The target was a MarR family transcriptional regulator from Pseudomonadota.

Target sequence: MPPKHNPLKLNPLQMKTLVLFQELARHPESSSPLDSGDVFLSQLPHPHGNHFHVGHKVALSKDASGLTNQAVWTVLERKGLIKASFPVAVTLTAAGIAYDTGIADQILHGSDH

Starting minibinder sequence: DSITDSIEALIKKILKQNPDPQKEQSKLIKAITSSSSSSSSSDSDDDALNALTEAWDKVLKSS

Modelled complex:
Amino acid sequence: MPPKHNPLKLNPLQMKTLVLFQELARHPESSSPLDSGDVFLSQLPHPHGNHFHVGHKVALSKDASGLTNQAVWTVLERKGLIKASFPVAVTLTAAGIAYDTGIADQILHGSDH
Amino acid sequence: DSITDSIEALIKKILKQNPDPQKEQSKLIKAITSSSSSSSSSDSDDDALNALTEAWDKVLKSS
Repeated sequence: MPPKHNPLKLNPLQMKTLVLFQELARHPESSSPLDSGDVFLSQLPHPHGNHFHVGHKVALSKDASGLTNQAVWTVLERKGLIKASFPVAVTLTAAGIAYDTGIADQILHGSDH
Repeated sequence: DSITDSIEALIKKILKQNPDPQKEQSKLIKAITSSSSSSSSSDSDDDALNALTEAWDKVLKSS
């Protein structure tokens, strides 16, 4: 069942990782908007348990394994979606912020769950 | 699939010999991107990197 919202053909782990970056970029506690329209993320999550918080949302730790997978960051950067400083920091480009993975609701859960 | 399975087997062999996974992954990524930029299209690079992404994740989760 191919995703309709994945024109760059990201694999599931790459999409999951981008979703996490996108949510972090929405919160000023973890992000610094740049003049270029990019968003710098300097405080990446370190999951230790079966789930963790991303802003006001919750994600499963199994869906965050891409945060420590340099090949994930490399593909996202080659596709123009991020500028990677693996593993410490990442900057989302305007394209990375706007990319519709089609799976955000599968990855990010409301805290009222 | 067979490309991901081949890369997975290679990763397992490398990690048996060298316990520093992030250093070894960086070497594999450089090998893929260096080789492909000289002789292959960018689509082939992306396929190889996608397979590395999946294989690496499987190996680390299983180890």

All structures and binding changes here were computed by a model, not measured.

The first variant carried the binder mutation S6A, and its predicted affinity stayed about level with the start. Neither serine nor alanine at this helix 1 position held a contact with the target. The starting design remained the running best.

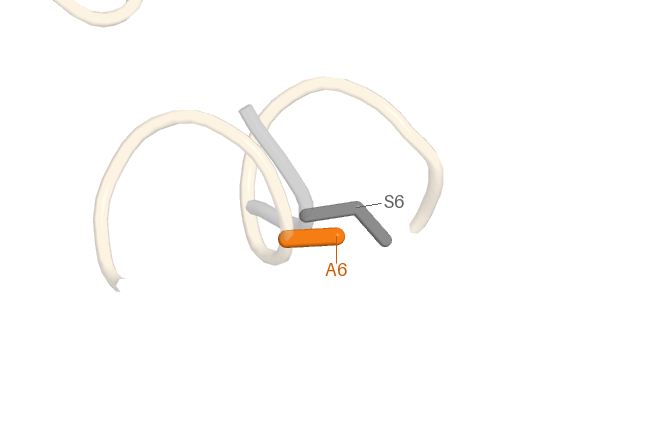
S6A, with the old side chain gray and the new one orange; target residues, blue when drawn, are too distant here. Throughout, dashed lines are the polar contacts of just the one model drawn; a bond that most other predictions lack is treated as absent in the text.

Once Q25L was in helix 2, predicted affinity was lower. The glutamine had hydrogen-bonded to target N69 and the backbone of Q70, whereas leucine only grazed that patch. Leucine's side chain cannot form hydrogen bonds, which probably explained the loss, and Q25 was kept.

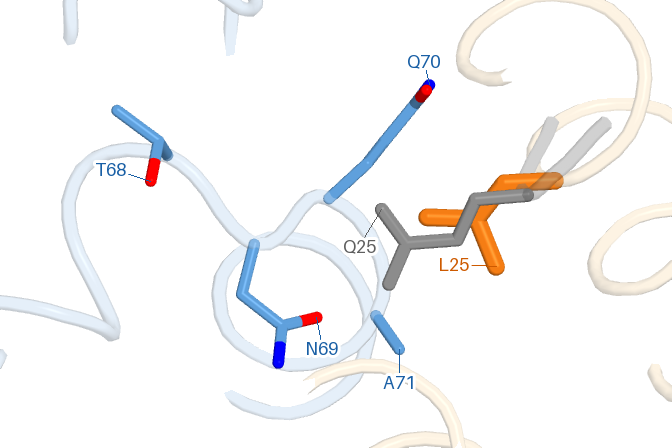
Q25L beside target T68, N69, Q70 and A71.

Modelled binding with Q22E and T53F worsened, and both were dropped. Binder Q22, in helix 2, had rested against target F86, while T53, in helix 3, had touched target L13 and V72 and hydrogen-bonded to Q14. The variant could not be placed reliably, so crowding by the bulky phenylalanine was only a possibility.

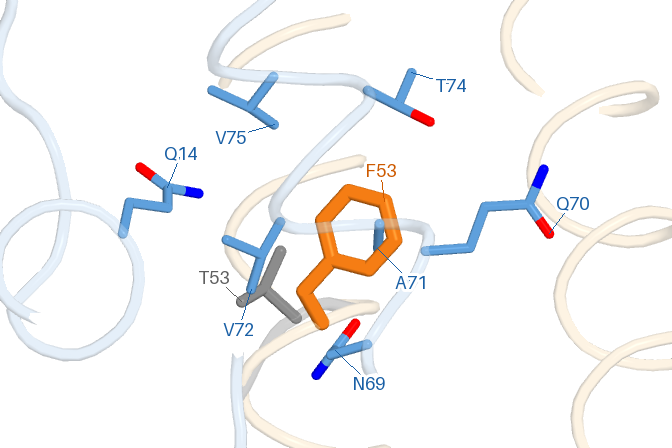
T53F laid onto the earlier pose, near target Q14, N69, A71, V72 and V75.

Next came S34E, S44D and E54V. Predicted affinity was roughly maintained, and the running best stood. Binder positions 34 and 44 had no lasting contacts, and position 54 only brushed target N11 after the change, so little of the interface was directly involved.

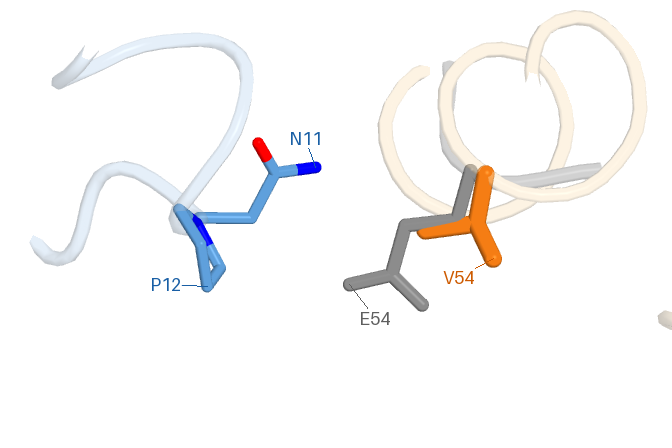
E54V beside target N11 and P12.

For Q22L, I29T, D57S and K61E, predicted affinity fell far below the running best, and the set was discarded. Binder I29 had lain against target Q70, A71 and T74, while D57 and K61 had both hydrogen-bonded to target S65. No dependable pose emerged, perhaps because contacts on two helices were disturbed at once.

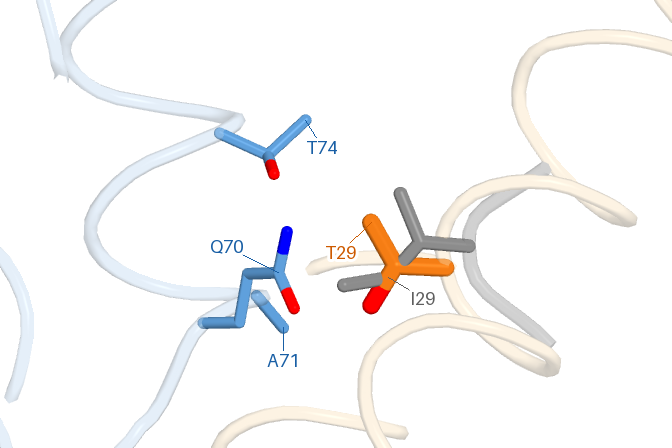
I29T beside target Q70, A71 and T74.

Once I29V, D45T, N50D and E54K were in place, expected affinity was lower, and none was kept. The shorter V29 no longer reached target Q70, T45 gave up a salt bridge to target R78, and D50 lost a backbone hydrogen bond to target N11. Binder D46 and K61 also lost polar contacts. Together, these losses seemed to outweigh the new packing of K54 against target N11.

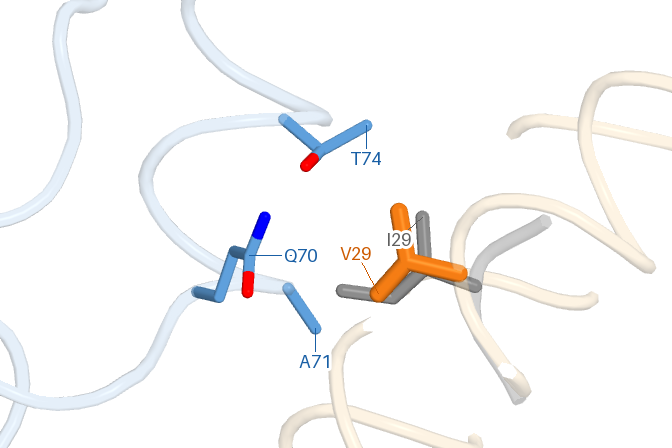
I29V beside target Q70, A71 and T74.

Predicted binding with S36A, S42E, D45L and T53V improved, making this the running best. Binder V53 lost threonine's hydrogen bond to target Q14 but added target A71 to its contacts with L13 and V72. Valine is close to threonine in size and nonpolar, which plausibly suited that hydrophobic patch. Binder L45 leaned against target R78 in place of the salt bridge, while A36 and E42 made little or no contact. No single mutation could be credited.

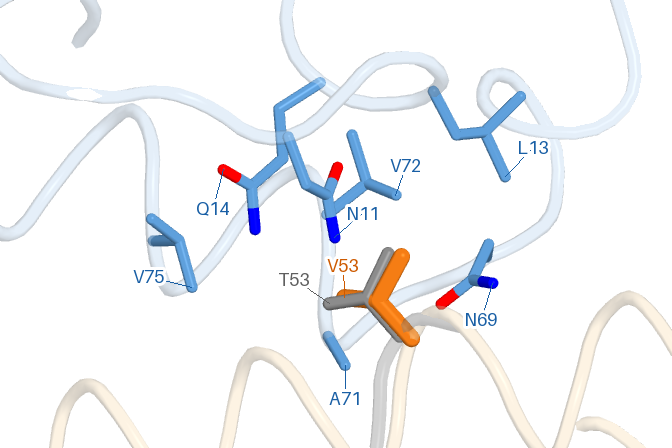
T53V among target L13, Q14, N69, A71 and V72.

T33E and S37A followed in helix 2. Predicted affinity improved, and both were carried forward. Binder E33 only skimmed target T74 and A37 had no steady partner, so contacts explained little. Both new residues generally favor helices more than those they replaced, which may have helped.

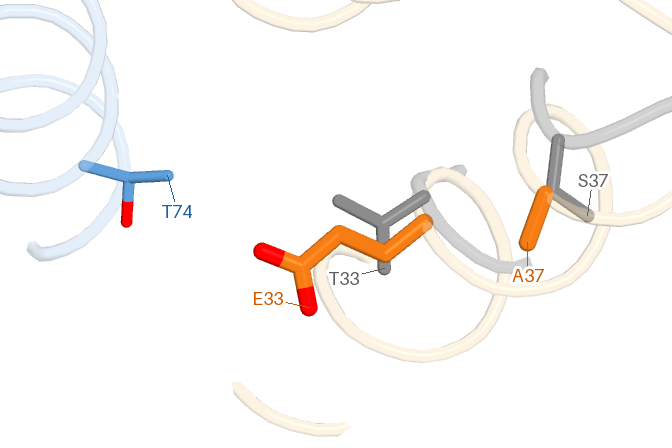
T33E and S37A with target T74.

The variant with S26F, V53M and E54Y had sharply diminished predicted affinity and was set aside. Binder V53 had fitted against target L13, A71 and V72, with S26 and E54 at the fringe of the interface. All three side chains grew, suggesting crowding, although there was no trustworthy pose to confirm it.

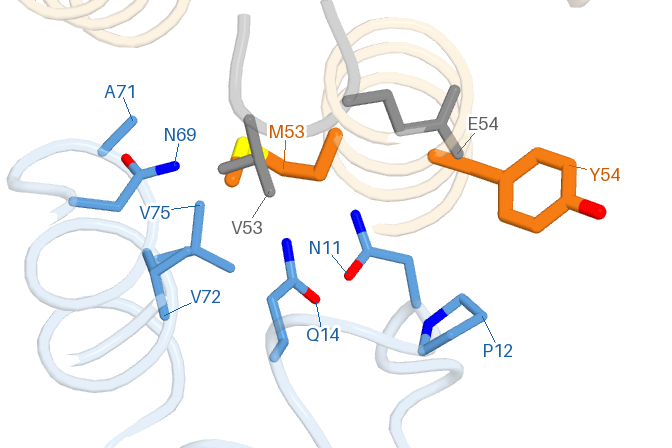
V53M and E54Y near target N11, Q14, A71 and V72.

Once E54D and D57P entered helix 3, computed affinity was much lower, and neither was retained. Binder D57 had touched target L13 and hydrogen-bonded to S65. The new pose was uncertain, but proline lacks both that carboxylate and the backbone NH a helix relies on, so it may have distorted this stretch.

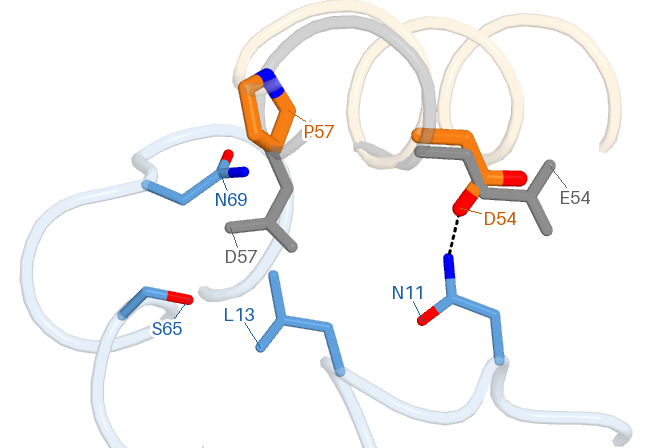
D57P and E54D near target N11, L13, S65 and N69.

Modelled binding with S39A and S63Q improved, and both joined the running best. Neither position, in helix 2 and at the binder's tail respectively, held a target contact. Binder Q25 exchanged its packing against target Q70 for a hydrogen bond to the backbone of A71, but any link to the gain was unclear.

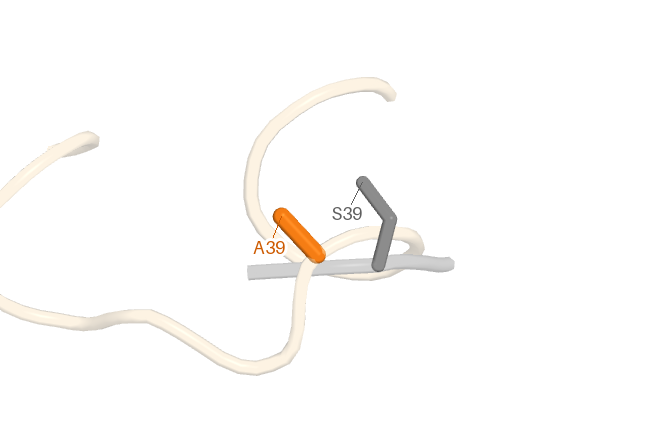
S39A, with no target residue near enough to draw.

Next were Q22V, E33S and D57Q. Predicted affinity worsened greatly, leaving the running best unchanged. The mutations altered the binder's partners for target F86, L13 and S65 and removed two negative charges. Without a credible pose, their effects could not be separated.

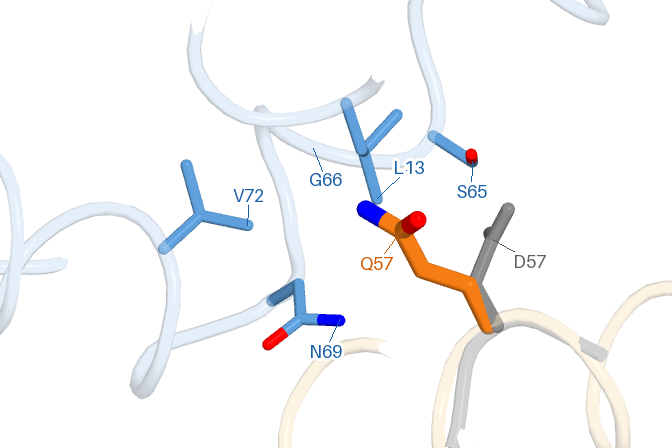
D57Q laid onto the earlier pose, near target L13, S65 and N69.

For Q22Y and N50L, expected affinity dropped far below the running best, and the pair was rejected. Leucine could not reproduce the hydrogen bond from binder N50 to target Q14, and tyrosine may have fitted poorly beside target F86. Both ideas remained inferences, since the model found no convincing placement.

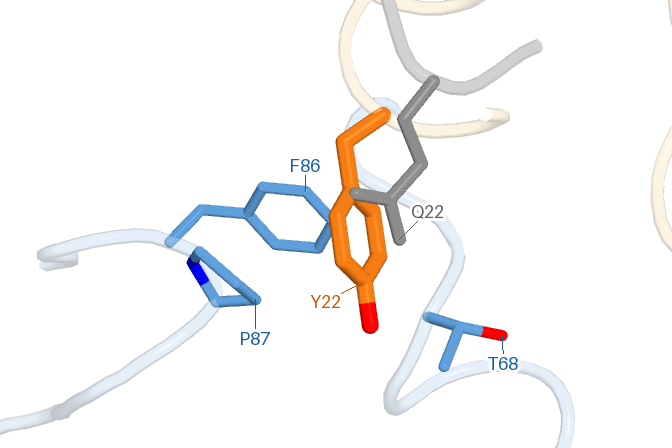
Q22Y beside target T68, F86 and P87.

Once S6A and Q63S were introduced, predicted affinity was lower, so binder S6 and Q63 stayed. Neither position engaged the target before or after, leaving the result unexplained by contacts. S6A alone had been neutral, which cast suspicion on Q63S, though that test used a different background.

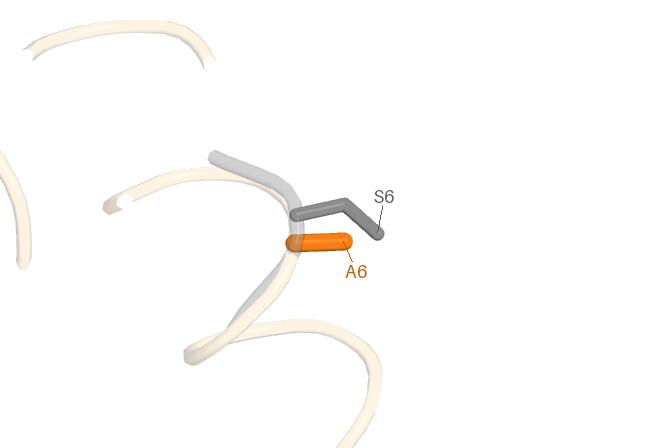
S6A, with no target residue within drawing range.

Predicted binding with L60M improved, and this helix 3 mutation was adopted. Neither side chain steadily touched the target. However, binder V53 regained a backbone hydrogen bond to target N69, and binder Q25 returned to packing against target Q70 while losing its bond to A71. The flexible methionine may have acted indirectly, by shifting how the helices sat.

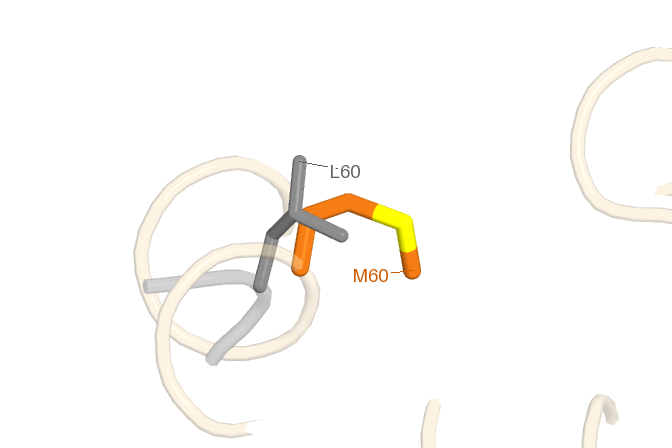
L60M, with no target residue close enough to show.

Then came T4V, E24Q and S40G. Predicted affinity improved, and all three were kept. These sites, in helix 1, helix 2 and a loop, had no stable target contacts, so any effect was presumably indirect. Binder Q22 moved from target F86 to P87, Q25 switched a hydrogen bond from target N69 to the backbone of T68, and binder W56 settled against target N69.

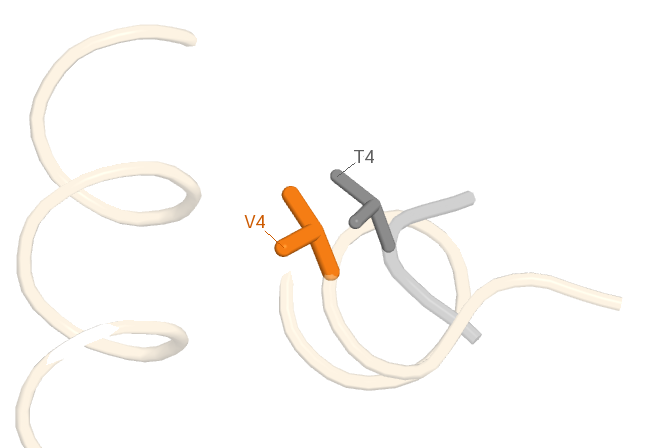
T4V, with no target residue near enough to appear.

That variant was the overall best, with a confidently modelled interface and far better predicted binding than the start.

Final sequence: DSIVDSIEALIKKILKQNPDPQKQQSKLIKAIESSAASAGSEDSLDDALNALVEAWDKVMKSQ

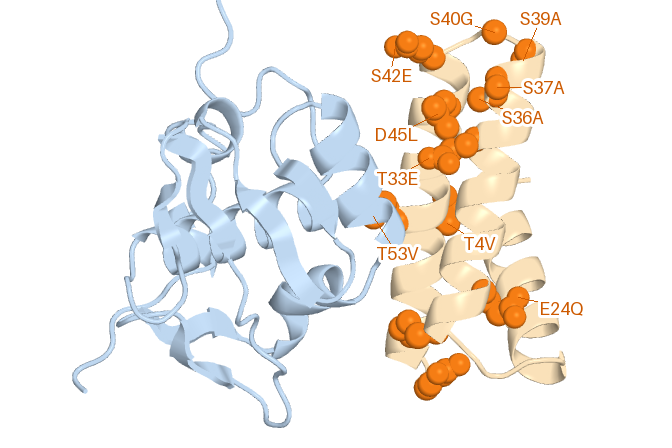
The final complex, with the target pale blue, the binder pale orange and side chains that differ from the start as orange spheres.

The predictions favored a binder that presented helices 2 and 3, with nonpolar I29, L49, L52 and V53 covering target L13, A71, V72, T74 and V75. A compact side chain appeared to suit position 53, since variants with phenylalanine or methionine there fared worse.

Around that patch, the favored design kept polar partners. Binder Q25 bonded to the target backbone at T68 and Q70, and binder N50 to target Q14. Binder D57 and K61 met target S65, and acidic D46 paired with target R78 and K79, while binder position 45 accepted leucine. Binder Q22 and W56 added packing against target P87 and N69.

The predictions argued against leucine at position 25 and, less directly because the mutations came in groups, against bulk at 53, proline in helix 3, or replacing Q22, I29, N50 or D57. They favored preserving those contacts while varying positions outside the interface, such as 60.